# Editing an antibody Fv against ThiS

The target is the sulfur carrier protein ThiS from Vibrio: MTTSEQKVVHRSQANHDLITIVINDISKQVAKDSNLEQIVNQLGLSENGYVFSINNHVVPGSEWTETLLVEGDRICLFQAIAGG

The starting Fv, with its heavy chain (HC) and light chain (LC) each numbered sequentially, is: VH: QVQLVQSGAEVKKPGASVKVSCKASGYTSDRALISWVRQAPGQGIEWMGWIFLNVDKTNYAQKVQGRVTMTTDRSTSTAYMDLRSLRSDDTAVYYCARGEYDISKRPPSFSDTEVWGQGTTVTVSS VL: DVVMTQSPLSLPVTLGQPASISCRSSQSLLEDDGSNNLNWFQQRPGQSPRRLIYKVSNRASGVPDRFSGSGSGTDFTLKISRVEAEDVGFYYCMQKTYDPYTFGGGTKVEIK

Modelled complex:
């Protein structure tokens, strides 16, 4: 991102329809009330066996559609290796 | 403390629609997951779907996909389940259940409390 | 759809004695984090269902500690360590790992 005007706009406006989350230490804006499945799909990872955590708590795949994100959530992802 | 009160029994003809309401009383949060299940006479329990309160995200069981619409009304703390094109095998007691989603927690999560409505009997007969 | 098979279908028990209900799924419910989204519900005569256990072994709010759950993969168990008169009714397992969510056929617990 190259625009200081975008940074100023985000700081000076109440964005009722957007929240800021952190994915592997990189900030990203997403729609308010996005669920984890939407984030996974936006990343193109829904078919690759990734494991996702929010604030250091793993969220299993069966819960992704029920898991709403909120401002400041920290998401980490890593690829689960079958085996065990 | 939260109680769910469902609308009264309904008798319908095949092809009609039914809209069951599920009203929360007592203190409620702005985020909750409302699930709908049904139980035919003498049968087990069948999941129909859920809706997130005030988010309008839904997940419908494929068996009823296309015939069901779940909605909520924020001003009245009421969830609705509208089932269309009724058939005799839709005869059942319909239940709503509510789980509170606490967005103030880190991470956001559901409480381990789940509250159920009293059930609504829907009879579909000619 | 994932088929959930419960046994026994009817379980007469003596007050104060333990009871055990089995639930078997047609597919493994084990997820990549080692968890299983398997739940247990109680339905007393004439009443709505009530959730007892979620994610195999976690008691829902207000559920007495005489109820416990165990298992993984395809085989799960609900135990009542000491049956009380109020425990009469139907018990259902339910999986949420796969769409659609599915319930077992139920186990009737009654005092003999």
């Amino acid at each position: 991102m190259t625009t200081s005007e975008q940074k100023v706009v985000h700081r000076s406006q109440a964005n009722h329809d957007l929240i800021t989350i952190v994915i592997n230490d990189i900030s990203k804006q997403v729609a308010k009330d996005s669920n984890l499945e939407q984030i996974v799909n936006q990343l193109g990872l829904s078919e690759n066996g990734y494991v996702f955590s929010i604030n250091n708590h793993v969220v299993p795949g069966s819960e992704w559609t029920e898991t709403l994100l909120v401002e400041g959530d920290r998401i980490c992802l890593f690829q689960a290796i079958a085996g065990g | 403390q939260v109680q769910l009160v469902q609308s009264g029994a309904e008798v319908k003809k095949p092809g009609a629609s039914v809209k069951v309401s599920c009203k929360a009383s007592g203190y409620t949060s702005d985020r909750a997951l409302i699930s709908w299940v049904r139980q035919a006479p003498g049968q087990g329990i069948e999941w129909m779907g859920w809706i997130f309160l005030n988010v309008d995200k839904t997940n419908y069981a494929q068996k009823v996909q296309g015939r069901v619409t779940m909605t909520t009304d924020r001003s009245t703390s009421t969830a609705y389940m509208d089932l269309r094109s009724l058939r005799s095998d839709d005869t059942a007691v319909y239940y709503c259940a509510r789980g509170e989603y606490d967005i103030s927690k880190r991470p956001p999560s559901f409480s381990d409390t789940e509250v159920w409505g009293q059930g609504t009997t829907v009879t579909v007969s000619s | 759809d994932v088929v959930m098979t419960q046994s026994p279908l009817s379980l007469p028990v003596t007050l104060g004695q333990p009871a055990s209900i089995s639930c078997r799924s047609s597919q493994s419910l084990l997820e990549d984090d080692g968890s299983n989204n398997l739940n247990w519900f109680q339905q007393r005569p004439g009443q709505s269902p009530r959730r007892l256990i979620y994610k195999v072994s976690n008691r829902a709010s207000g559920v007495p500690d005489r109820f416990s759950g165990s298992g993984s993969g395809t085989d799960f168990t609900l135990k009542i360590s000491r049956v009380e008169a109020e425990d009469v009714g139907f018990y259902y397992c339910m999986q949420k790992t796969y769409d659609p969510y599915t319930f077992g056929g139920g186990t009737k617990v009654e005092i003999k």

Every structure and binding outcome here is predicted by computation rather than measured in a laboratory.

## Trial 1: HC G99R

Does HC G99R undermine what the starting design already does well? No, it is predicted to build on it, and the variant becomes the baseline.

Neither glycine nor arginine at this CDR-H3 position holds a steady contact with the target in this comparison, and HC K57 stops packing against target L68. These contacts do not explain the gain.

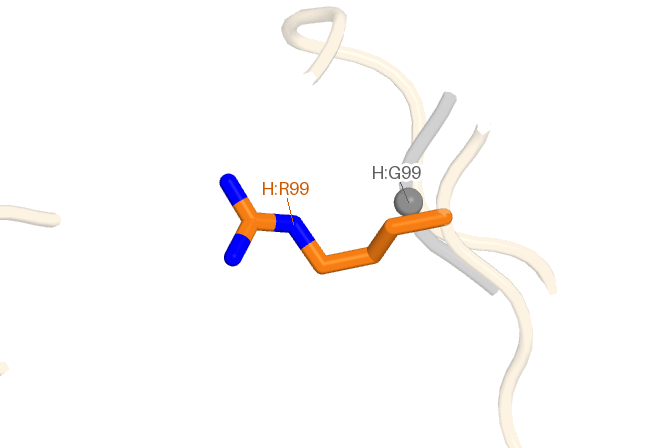
HC G99R, with the old residue gray and the new one orange; target residues, blue in close-ups, are too distant to appear here. These views use one predicted model apiece and draw its polar contacts as dashes; the text counts only contacts that most of the models share.

## Trial 2: LC T97Q

If we introduce LC T97Q, should we expect the binder to improve? No, expect a decline, so the baseline stays.

Both threonine and the longer glutamine in CDR-L3 only graze target S62. Elsewhere, HC K57 gains a hydrogen bond to the backbone of target D33 and HC R106 meets target N55, but LC E31 loses its packing against target S62. That loss may outweigh the additions.

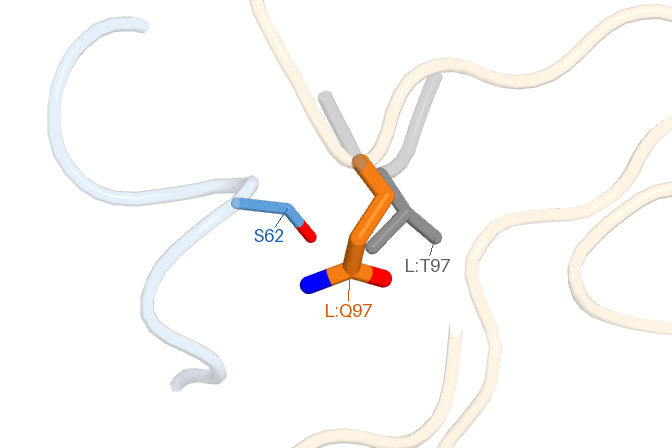
LC T97Q beside target S62.

## Trial 3: HC I103W

Would the HC I103W variant outcompete the baseline for the target? Plausibly not; they are predicted to be evenly matched, and isoleucine stays.

This CDR-H3 isoleucine rests against target V70. The larger tryptophan reaches target L68 as well, but the extra hydrophobic contact brings no apparent benefit.

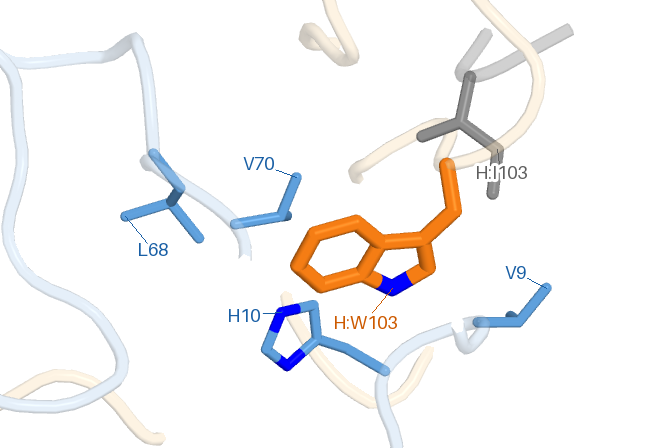
HC I103W with target V9, H10, L68 and V70.

## Trial 4: LC E31K

What is the binding outcome of LC E31K? A large predicted reduction, and the edit is dropped.

In CDR-L1, the glutamate lies against target P60 and S62, hydrogen-bonding to the backbone of G61 and S62 and to the S62 side chain. With lysine, the complex cannot be placed reliably. Lysine cannot accept hydrogen bonds as a carboxylate does, so the edit probably removes an anchor.

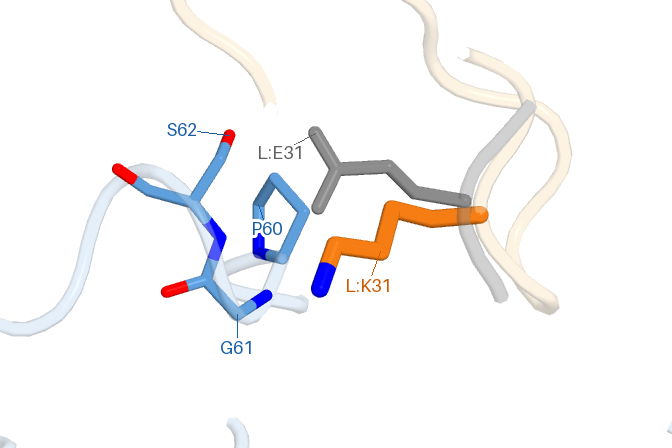
LC E31K laid onto the baseline's pose, with target P60, G61 and S62.

## Trial 5: LC E31F

What consequence would you predict for target engagement from LC E31F? Much weaker engagement is expected, so glutamate remains.

No dependable binding arrangement emerges for this variant. Phenylalanine could in principle stack against target P60, but its ring has no polar group to replace the hydrogen bonds to target G61 and S62, which likely accounts for the decline.

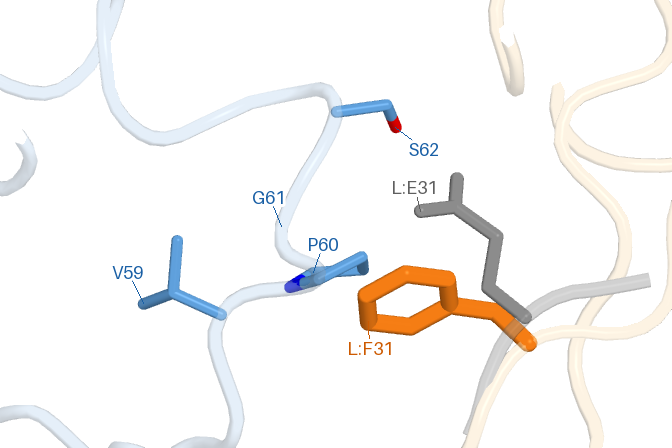
LC E31F with target V59, P60, G61 and S62.

## Trial 6: HC L33D

Does HC L33D make the Fv less effective at binding the target? Yes, it is predicted to be less effective, and leucine is kept.

The CDR-H1 leucine packs against target E66, whereas aspartate puts a negative charge beside that glutamate, suggesting repulsion. The binder shifts: HC F52 trades target L68 for T65, HC I103 leaves target V70, and HC N54 gains a hydrogen bond to target D33.

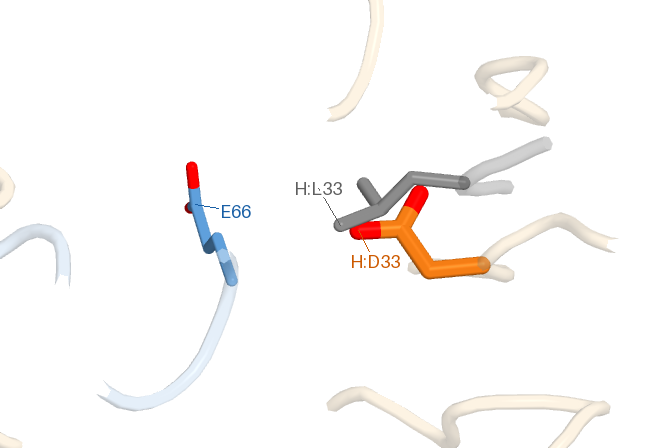
HC L33D next to target E66.

## Trial 7: LC E31P

Does LC E31P undermine the baseline's hold on the target? Yes, the prediction is that it does so severely, and the edit is discarded.

The modelled complex is too uncertain to show new contacts. Proline's side chain cannot reproduce glutamate's hydrogen bonds to target G61 and S62, and its rigid ring may also distort CDR-L1.

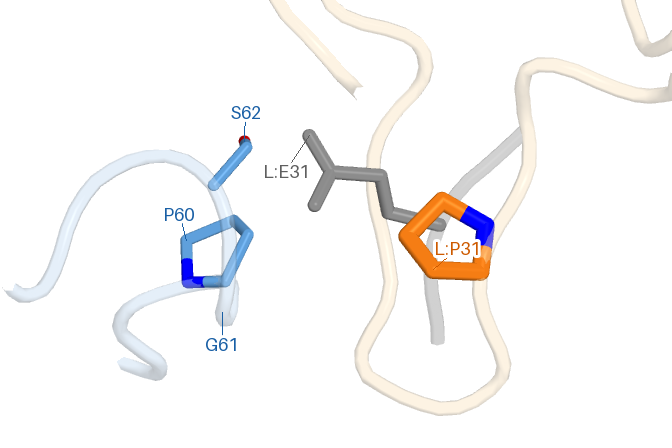
LC E31P with target P60, G61 and S62.

## Trial 8: LC Y101H

Should we expect a better binder if we introduce LC Y101H? No, expect no meaningful change; the baseline stands.

The CDR-L3 tyrosine hydrogen-bonds to target E66, while the shorter histidine makes no lasting contact. HC K57 meanwhile gains a hydrogen bond to target Q38. Either the tyrosine's bond contributes little, or the new one offsets its loss.

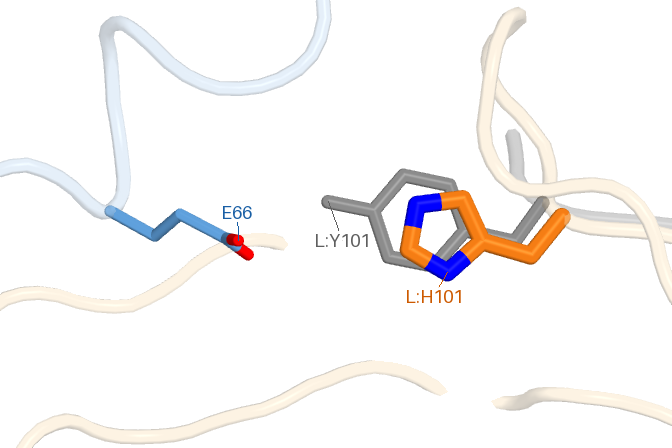
LC Y101H near target E66.

## Trial 9: LC N37D

Would the LC N37D variant beat the baseline in a contest for the target? No, it is predicted to lose, so asparagine stays.

This CDR-L1 asparagine hydrogen-bonds to target S62. Aspartate has nearly the same shape, but loses that bond and brings a negative charge close to target E63. A neutral amide seems better suited to this acidic neighbourhood.

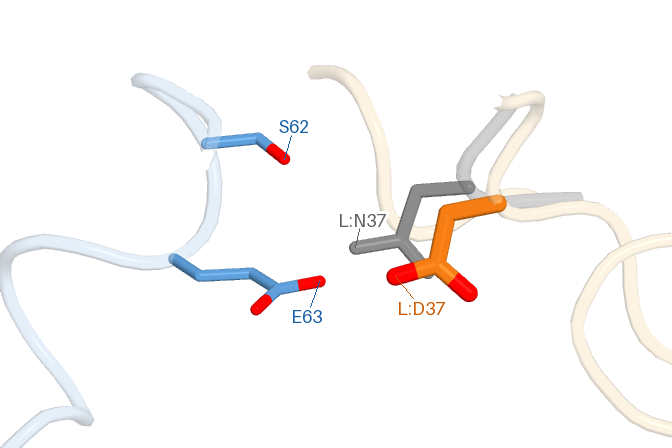
LC N37D with target S62 and E63.

## Trial 10: HC Y101I

What does HC Y101I do to binding? No meaningful shift is predicted, and the edit is not carried forward.

The CDR-H3 tyrosine lies against target L68 and hydrogen-bonds to its backbone. Isoleucine keeps neither interaction, which suggests that both are dispensable.

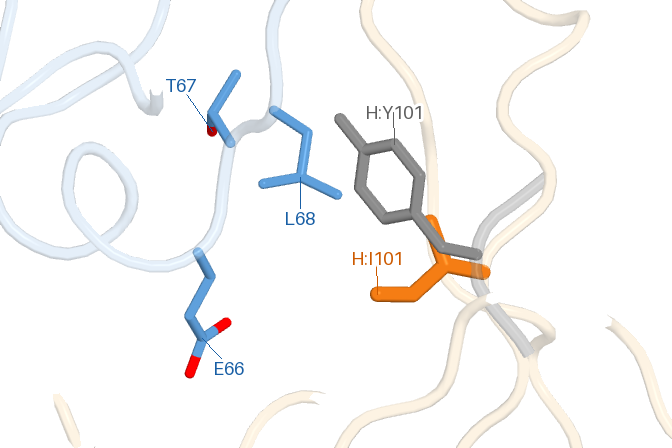
HC Y101I with target E66, T67 and L68.

## Trial 11: LC D99E

How would you expect LC D99E to affect target engagement? Predicted engagement is about the same, leaving the baseline in place.

The CDR-L3 aspartate has no consistent partner on the target. Glutamate keeps the charge and reaches one carbon further, just brushing target T65, apparently too lightly to matter.

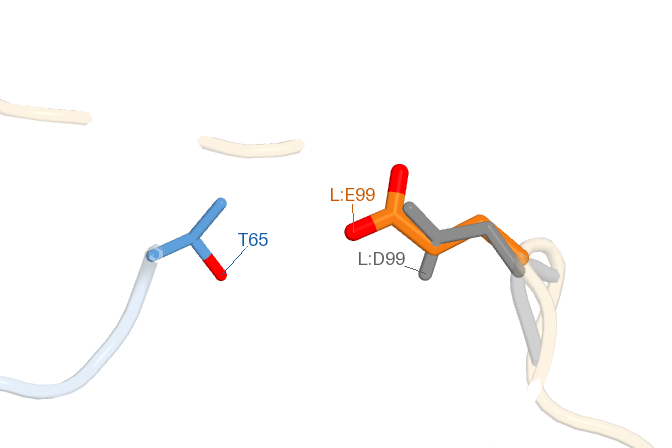
LC D99E near target T65.

## Trial 12: HC L33Y

Does HC L33Y render the binder less effective? Yes, its computed binding is weaker, and the edit is set aside.

Tyrosine packs against target E66 as leucine does, and LC D32 gains a contact with target V51. The contacts alone do not explain the decline, though the bulky ring may fit this site less well.

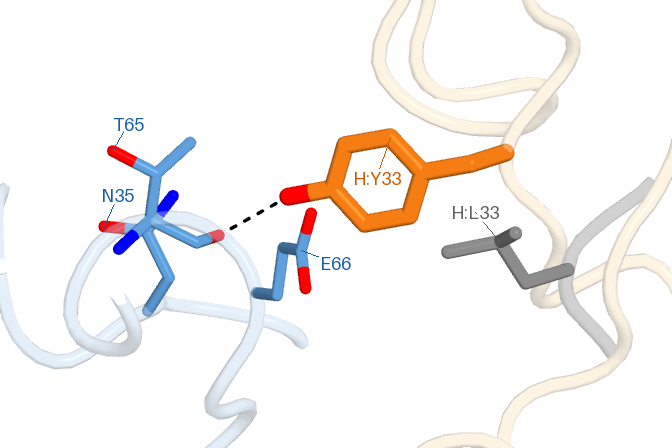
HC L33Y with target N35, T65 and E66.

## Trial 13: HC F52I

Does HC F52I undermine what the baseline does well? No, it is predicted to build on it, and it joins HC G99R in the new baseline.

In CDR-H2, phenylalanine touches target E66 and L68, while the smaller isoleucine touches only L68. HC K57 gains hydrogen bonds to target Q38 and the backbone of target D33, and HC R106 settles against target H57. HC R31 no longer sits near the like charge of target K32, although HC Y101 loses its contacts with target L68.

The benefit may come from a compact hydrophobic side chain that lets neighbouring residues seat better.

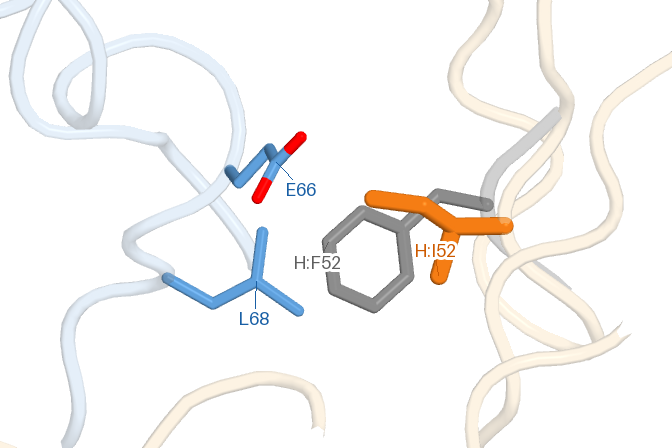
HC F52I with target E66 and L68.

## Trial 14: LC D32S

If we introduce LC D32S, is an improvement likely? No, expect little difference, so aspartate is retained.

The CDR-L1 aspartate rests on target V51, whereas serine only skims target V51, V58 and P60. Neither the charge nor the closer packing appears essential beside these nonpolar residues.

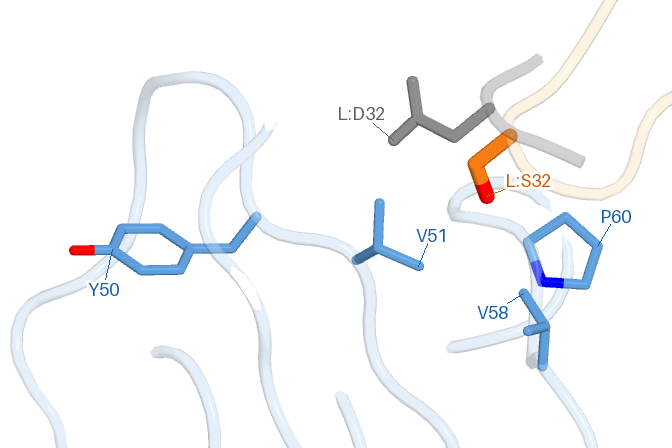
LC D32S with target Y50, V51, V58 and P60.

## Trial 15: HC L33F

Would the HC L33F variant outcompete the baseline? No, it is expected to lose, and leucine remains.

Phenylalanine preserves the packing against target E66, but HC W50 loses its own contact with that residue, while HC F110 gains one with target L68. As with tyrosine, an aromatic ring may crowd a space that suits leucine.

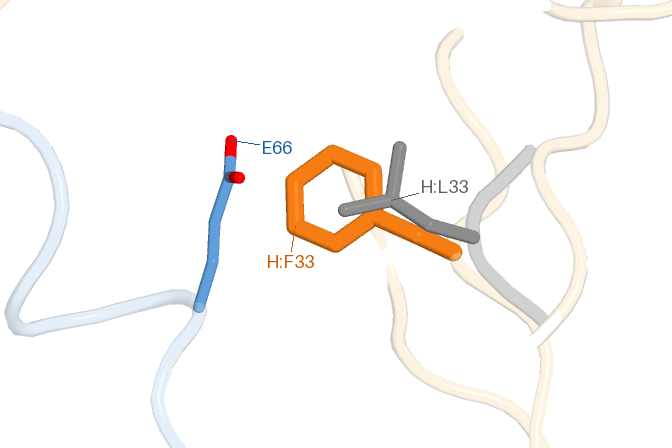
HC L33F beside target E66.

## Trial 16: LC E31L

What is the outcome of LC E31L for binding? A predicted reduction, so the baseline is unchanged.

Leucine touches target G61 but gives up glutamate's hydrogen bonds and its packing against target P60 and S62. LC S35 replaces LC D33 against target P60, and LC D32 leaves target V51. The decline is smaller than with lysine, phenylalanine or proline, but again points to the lost hydrogen bonds.

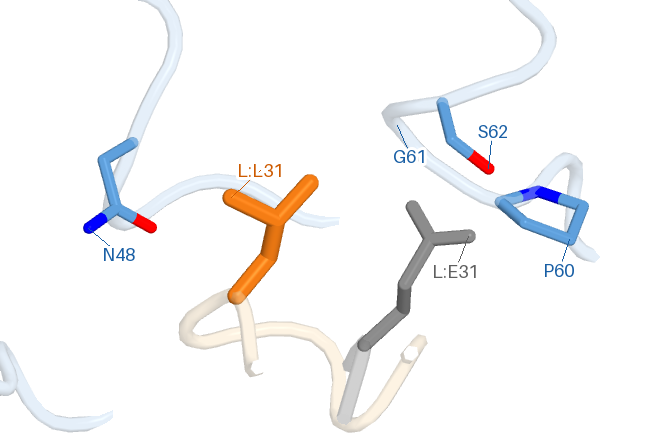
LC E31L with target N48, P60, G61 and S62.

## The final design: HC G99R + HC F52I

The best design overall carries HC G99R + HC F52I: VH: QVQLVQSGAEVKKPGASVKVSCKASGYTSDRALISWVRQAPGQGIEWMGWIILNVDKTNYAQKVQGRVTMTTDRSTSTAYMDLRSLRSDDTAVYYCARREYDISKRPPSFSDTEVWGQGTTVTVSS VL: DVVMTQSPLSLPVTLGQPASISCRSSQSLLEDDGSNNLNWFQQRPGQSPRRLIYKVSNRASGVPDRFSGSGSGTDFTLKISRVEAEDVGFYYCMQKTYDPYTFGGGTKVEIK

It is predicted to bind far better than the starting design, with moderate confidence in the modelled interface. Here HC R99 forms a salt bridge with target E66. That contact is not evident when the edit first appears, so it is only a possible explanation for that gain.

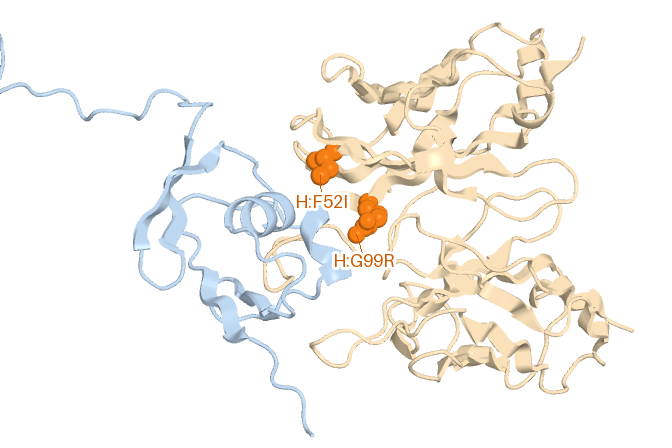
The final complex, with the target pale blue, the binder pale orange and the side chains of HC R99 and HC I52 as orange spheres.

## What ThiS wants from a binder

The predictions favor hydrogen-bonding partners for target G61 and S62. Glutamate at LC 31 is the clearest requirement, since every replacement tried fares worse, and neutral asparagine is preferred to aspartate at LC 37.

Around the target's acidic residues, the favored design supplies positive charge: LC K55 pairs with target E63, LC K96 and HC R99 with target E66, and HC R31 with target D33. Of these, only HC R99 is tested by an edit.

For packing, the predictions favor medium-sized aliphatic side chains, with leucine at HC 33 against target E66 and isoleucine at HC 52 against target L68. HC 101, HC 103, LC 32, LC 99 and LC 101 each tolerate the one replacement tried.

They disfavor losing the LC E31 carboxylate, adding aspartate beside target E63 or E66, placing an aromatic ring at HC 33, and lengthening LC T97 to glutamine.